# Tuning a nanobody against Achromobacter ClpX 2

The target is ClpX 2 from Achromobacter, an ATP-binding subunit of the ATP-dependent Clp protease. The sequence used here may cover just one domain.

Target sequence: MDEPKKRRRHKKQPEILRCSFCDKTQHEVRKLIAGLAVLICDECVDQCNAIIEDAELQEAKANPKSIPAYLQRQHEAVRRMLDKTLEVACLQTSSTIPSITATKH

Starting nanobody: QVQLVESGGGLVQAGDSLTLSCAASGRTAIIFAVGWFRQHPGKEREFVASIRSRGGSTYYADSVKGRFTISRDDVKNMVYLQMNSLKPEDTAVYYCAAQINFRSAKRAENYQYWGQGTQVTVSS

In silico complex, binder last:
């Protein structure tokens, strides 16, 4: 005796995977990330990050003691983004123009 | 916490075009989707169009597909509804709304913030 509700309702289409948050397919998003029994797409991850970032901002506004740690996290995040951007930009120019991106922050 | 202000409504003739604008302010980073709804005299609000903040997916009511286009400008926090080939049946108060949950972007009950509305009148 099996459980028909888990096996039957169009979940037997294994080539179509869907985000558990927004229901977009793997063909409609850039990435689909698997958990134990759920999937989340890159677009929903971006939305979750925005929600978390807003919550951290509201905490910094409400609690002055948290401001130094908040600012340090923001500075480190910006620095990491810059490093990745410069690394990729150097690849784009490495064959024709000498790299000028030697400085670390 | 999110404020929405519509603009661009007015009186036009059948066949004309009109662009509605929705300016969002406040905690805009948590917006999941912005939608346009309309209310005909004596009727309930009906879905017109919506656009998701991430990925830019758009949705349209059947009655406006091919005539209306929703778009957004993330830098200005603006959402636009381009309305072409307007008909007298499009006469309504148009509302901009913002959704902050992960539910369907096509249903008014899933939207938490609403603008004041702007009147669109299409005369024959």
């Amino acid at each position: 005796m099996d459980e028909p509700k888990k096996r039957r309702r169009h979940k037997k289409q294994p080539e179509i995977l869907r985000c558990s948050f927004c229901d977009k397919t793997q063909h409609e998003v850039r990435k689909l990330i698997a958990g134990l029994a759920v999937l989340i797409c890159d677009e929903c991850v971006d939305q979750c990050n925005a929600i978390i970032e807003d919550a951290e901002l509201q905490e910094a506004k409400a609690n002055p003691k948290s401001i130094p740690a908040y600012l340090q996290r923001q500075h480190e995040a910006v620095r990491r983004m810059l490093d990745k951007t410069l690394e990729v930009a150097c690849l784009q120019t490495s064959s024709t123009i000498p790299s000028i991106t030697a400085t670390k922050h | 916490q999110v404020q929405l202000v519509e603009s661009g409504g007015g009186l036009v003739q059948a066949g004309d075009s009109l662009t509605l604008s929705c300016a969002a302010s406040g905690r805009t980073a948590i917006i999941f989707a912005v939608g346009w709804f309309r209310q005909h005299p004596g009727k309930e609000r009906e879905f017109v169009a919506s656009i998701r903040s991430r990925g830019g997916s758009t949705y349209y009511a059947d009655s406006v597909k091919g005539r209306f286009t929703i778009s957004r400008d993330d830098v200005k926090n603006m959402v636009y509804l381009q309305m072409n080939s307007l008909k007298p049946e499009d006469t309504a108060v148009y509302y901009c709304a913002a959704q902050i949950n992960f539910r369907s972007a096509k249903r008014a009950e899933n939207y938490q913030y609403w603008g004041q509305g702007t009147q669109v009148t299409v005369s024959s």

The site is a helical stretch of the target from E43 to Q58, plus loop residues F21, C22 and K24. Numbering is sequential along each chain, with no antibody scheme. Every structure and outcome here is computed rather than measured. Each round changes the running best, initially the starting nanobody.

## Round 1: R54N and F102I

The binder's R54, in CDR2, rests against target E43, D46 and Q47, while F102, in CDR3, nestles among target F21, C44, Q47, C48 and I51. Against the running best, the predicted outcome is a large loss. No reliable pose emerges. Losing the charge, the aromatic ring or both could be responsible.

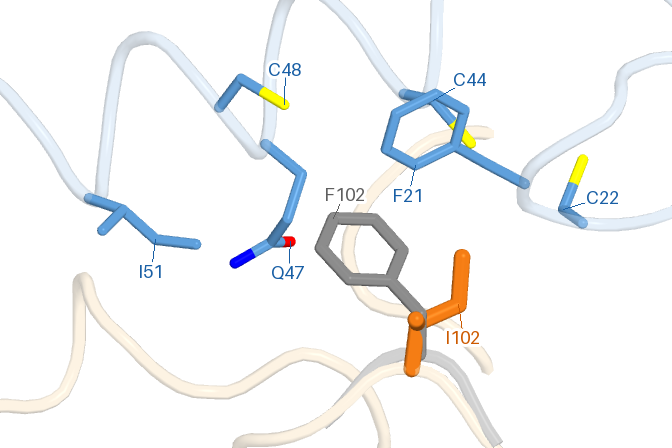
F102I overlaid on the earlier pose, with the old side chain gray, the new one orange and target F21, C22, C44, Q47, C48 and I51 blue. Each close-up shows one of several predicted models, with close polar atoms joined by dashes; the discussion ignores those that don't recur across predictions.

## Round 2: F32Y and A108E

F32, in CDR1, touches target Q47; A108, in CDR3, has no consistent contact. Predicted binding surpasses that of the running best, and both changes carry forward. Y32 still touches Q47 and E108 finds no steady partner, so the contacts don't reveal which change helps.

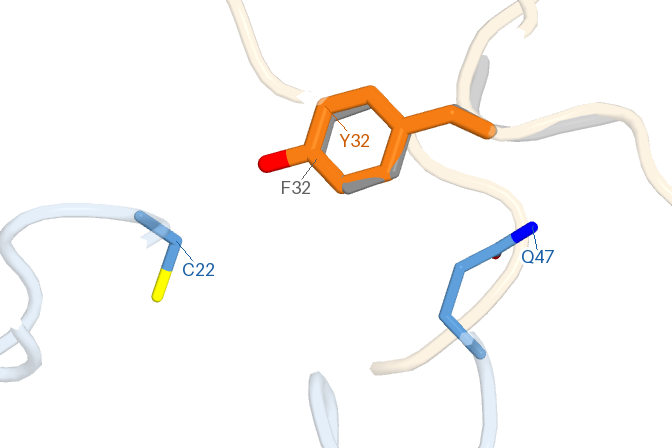
F32Y beside target C22 and Q47.

## Round 3: R27L and I31T

In CDR1, R27 forms a salt bridge with target D54 and leans on Q58, while I31's backbone hydrogen-bonds to target Q47. The modelled consequence for complex formation is a large loss. The variant cannot be placed confidently. Leucine cannot form a salt bridge, a plausible cause, though I31T may contribute.

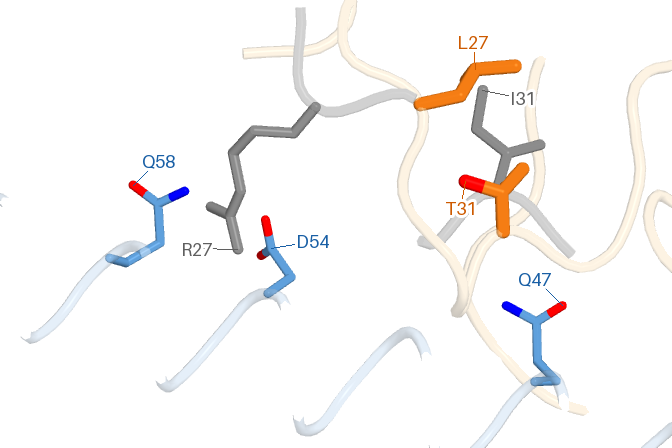
R27L and I31T overlaid on the earlier pose, with target Q47, D54 and Q58.

## Round 4: Y32F and S53G

Y32 lies against target Q47, which S53 in CDR2 only grazes. The computed outcome is a large loss relative to the running best. There is no dependable pose to inspect; the missing hydroxyl and a looser CDR2 are both possible explanations.

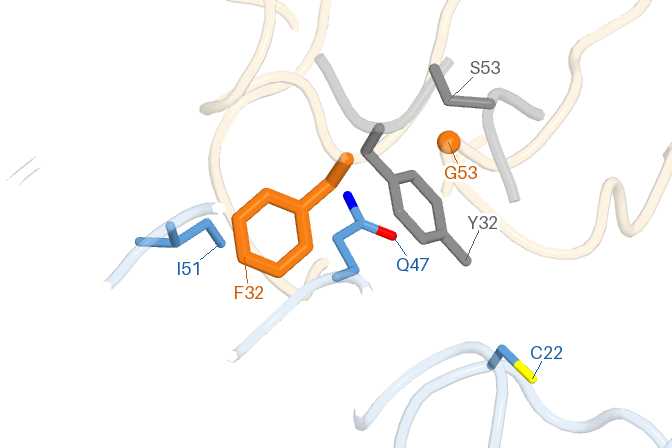
Y32F and S53G near target C22, Q47 and I51.

## Round 5: A105G

A105, in CDR3, makes no lasting contact with the target. The variant is predicted to bind better than the running best, and A105G is kept. G105 makes no lasting contact either. Glycine may let the loop settle more comfortably, but the contacts offer no explanation.

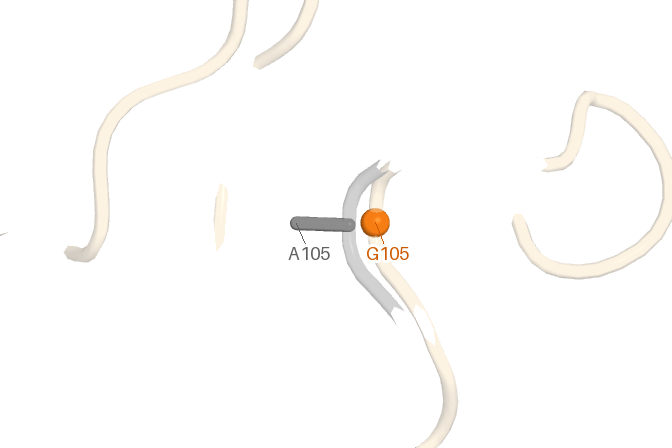
A105G, with no target residue close enough to draw.

## Round 6: I30L

I30, in CDR1, touches target D54 and hydrogen-bonds to Q47 through its backbone. The expected effect on complex formation is a loss. L30 keeps both interactions and also reaches target I51. Isoleucine's shape may suit this spot better despite leucine's extra contact.

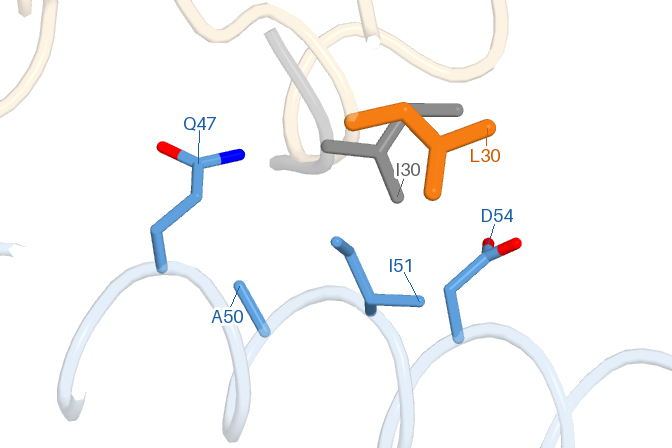
I30L beside target Q47, A50, I51 and D54.

## Round 7: R54H

In the running best, binder R54 lies against target E43 and Q47 and hydrogen-bonds to Q47. The predicted outcome for histidine is a large loss. H54 keeps those contacts and adds target D46. Histidine is mostly neutral, so the likely cost is losing positive charge beside two acidic residues.

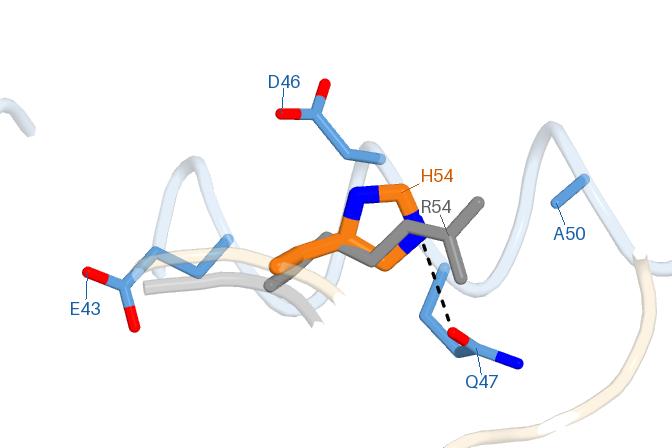
R54H beside target E43, D46, Q47 and A50.

## Round 8: Y32D

The binder's Y32 sits against target Q47. Modelled binding with aspartate trails far behind the running best. No convincing pose remains. A short, negative side chain probably replaces the ring poorly, especially facing an acidic helix.

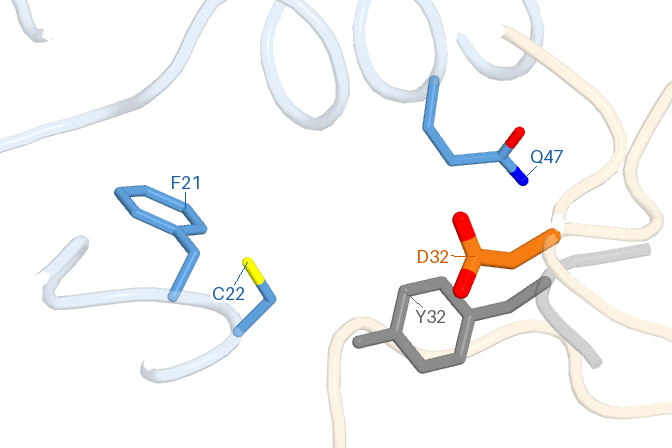
Y32D near target F21, C22 and Q47.

## Round 9: F102G

F102 covers the largely nonpolar patch of target F21, C44, Q47, C48 and I51. The computed consequence of removing its side chain is a loss.

The pose shifts, and G102 only brushes target C22 and K24. Binder I30 gains target I51, and Y32 hydrogen-bonds to target K24 and E43. Meanwhile, binder I31 loses its backbone bond to Q47, and R54 loses its packing against E43 and Q47. The ring appears to anchor the original arrangement.

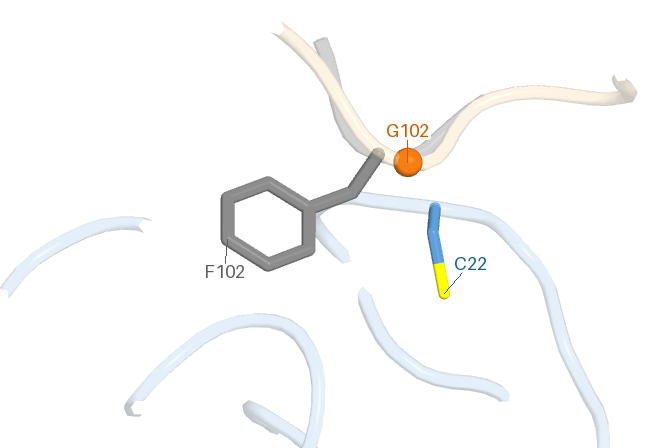
F102G near target C22, with the old binder overlaid on the new pose.

## Round 10: R103G

R103, in CDR3, has no steady partner on the target. Compared with the running best, the predicted outcome is a gain, and R103G carries forward. G103 grazes target F21, while I31's backbone bond to target Q47 and F102's contact with target I51 disappear. The contacts don't explain the gain; backbone freedom next to F102 might.

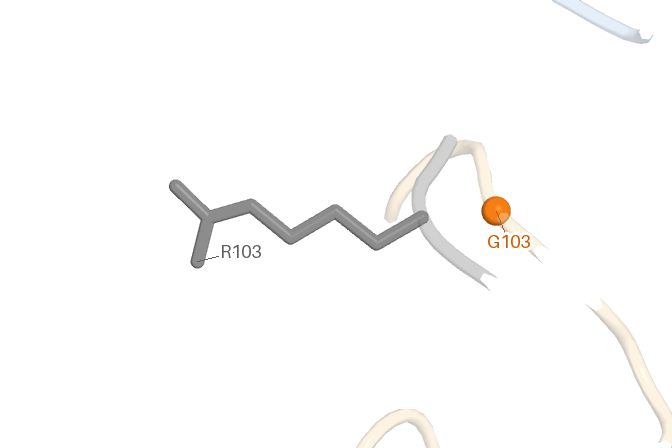
R103G, with no target residue near enough to show.

## Round 11: R54Y

Binder R54 now touches target E43, D46 and Q47, with a hydrogen bond to Q47. Predicted binding with tyrosine trails that of the running best. Y54 touches the same residues plus target A50, but loses the hydrogen bond. Extra packing apparently cannot replace arginine's charge and polar tip.

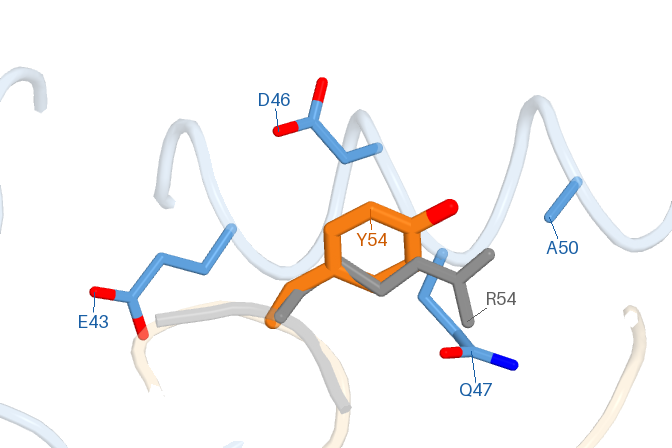
R54Y beside target E43, D46, Q47 and A50.

## Round 12: A29D and R54T

A29, in CDR1, just brushes target A50, while R54 lies along target E43, D46 and Q47. The modelled effect on complex formation is a large loss. The pose becomes uncertain. Both changes make the binder more negative near an acidic surface, so either could hurt.

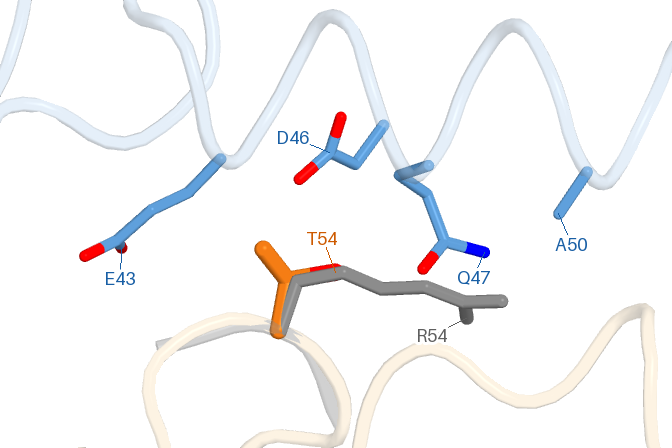
R54T overlaid on the earlier pose, with target E43, D46, Q47 and A50.

## Round 13: G103M

G103 makes only glancing contact with target F21. The computed outcome for methionine is a loss against the running best. M103 finds no steady contact, although I31's backbone bond to target Q47 and F102's contact with target I51 return. Both were also present with arginine here, suggesting that glycine's small size or flexibility matters more than they do.

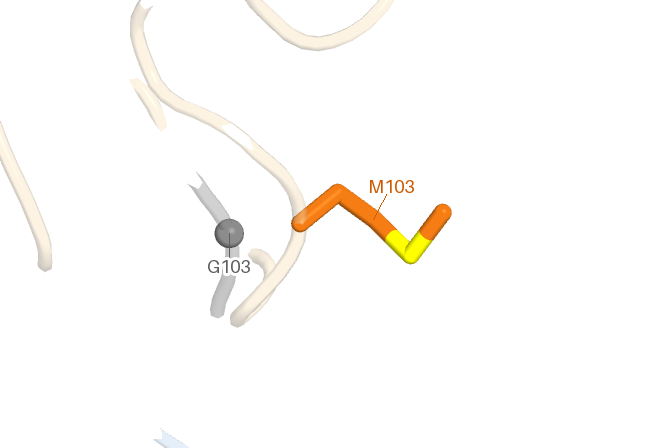
G103M, with no target residue within drawing distance.

## Round 14: R54T

This time threonine is the only change, replacing the arginine that touches target E43 and D46 and hydrogen-bonds to Q47. Expected binding falls far short of the running best. T54 touches E43 and D46 but no longer Q47. It probably lacks both the reach and the charge, and is costly even without A29D.

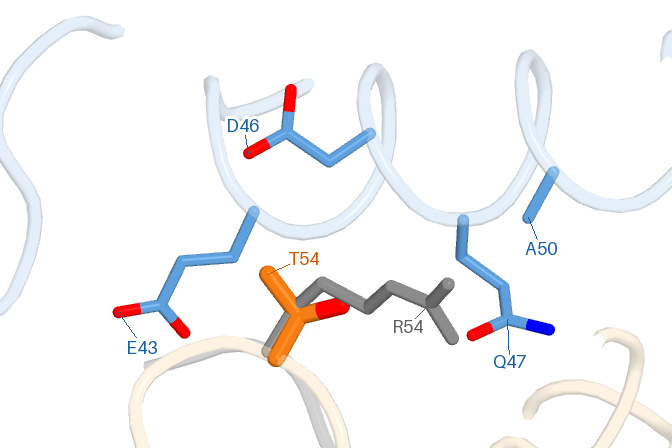
R54T beside target E43, D46, Q47 and A50.

## Round 15: Y32F

This change removes only the hydroxyl from Y32, which rests on target Q47. The predicted consequence for the complex is a loss.

F32 touches target C22, C44 and Q47. Binder R52 gains target C22 and K24, and S57 hydrogen-bonds to target E43, but R54 loses its packing against E43 and Q47. The hydroxyl may favor a seating that suits R54, and the result supports a role for F32Y in round 2.

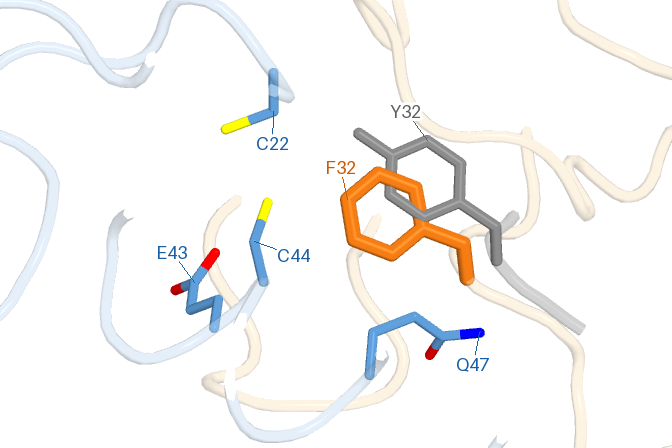
Y32F among target C22, E43, C44 and Q47.

## Round 16: I30H

I30 leans on target D54, with its backbone bonded to target Q47. Relative to the running best, the modelled outcome is a large loss.

H30 keeps both interactions and adds a hydrogen bond to D54. Binder A29, Y32 and R52 gain target D54, C44 and C22, respectively, while binder R54 loses target E43. The ring may disturb the fit, but the contacts don't account for so large a drop.

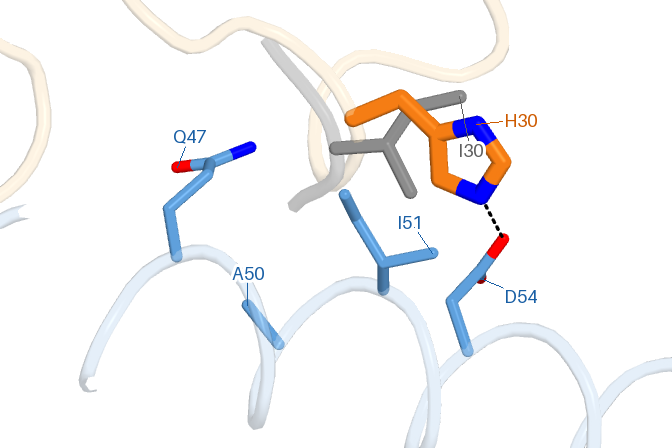
I30H beside target Q47, A50, I51 and D54.

## Round 17: R27K and G103I

R27 pairs with target D54 and touches Q58, while G103 skims target F21. Computed binding trails the running best by a wide margin. No trustworthy pose results. Lysine keeps the charge but lacks arginine's forked tip, and isoleucine adds bulk where methionine fares poorly, so either could be responsible.

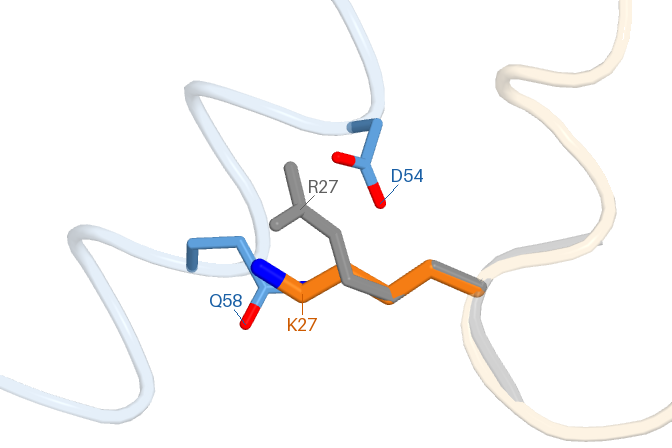
R27K overlaid on the earlier pose, with target D54 and Q58.

## The final design: F32Y, R103G, A105G and A108E

The overall best comes from round 10. It is predicted to bind far better than the starting nanobody, with moderate confidence in the modelled interface.

Final sequence: QVQLVESGGGLVQAGDSLTLSCAASGRTAIIYAVGWFRQHPGKEREFVASIRSRGGSTYYADSVKGRFTISRDDVKNMVYLQMNSLKPEDTAVYYCAAQINFGSGKREENYQYWGQGTQVTVSS

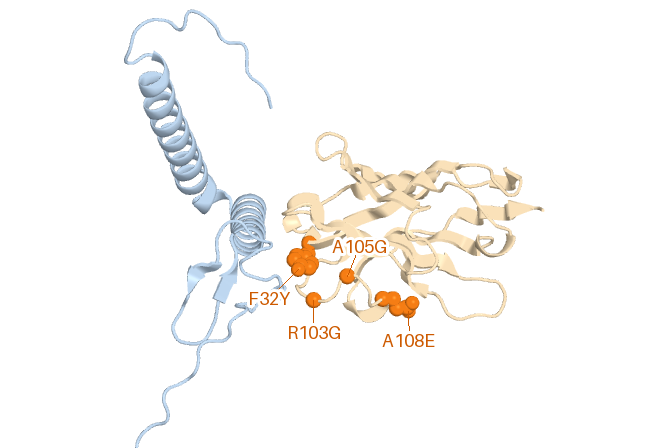
The final complex, with the target pale blue, the binder pale orange and side chains that differ from the start as orange spheres.

## What this target wants from a binder

The predictions favor a binder that surrounds target Q47, using I30's backbone and residues Y32, R54 and F102. At binder position 54, arginine beats histidine, tyrosine and threonine, probably because it combines reach with positive charge beside target E43 and D46. Position 102 favors keeping its hydrophobic ring over target F21, C44 and C48. Position 32 prefers tyrosine to phenylalanine and especially to aspartate, and position 30 prefers isoleucine to leucine or histidine.

At the edges, binder R27 forms a salt bridge with target D54, and binder S57 hydrogen-bonds to target K24, though neither is tested alone. In CDR3, the predictions favor glycine at 103 and 105, despite little or no direct contact.

They argue against removing positive charge or adding negative charge opposite the acidic helix, stripping away the aromatic rings, and putting bulk at binder position 103. Extra contacts alone are a poor guide, since several variants gain them and are still predicted to bind worse.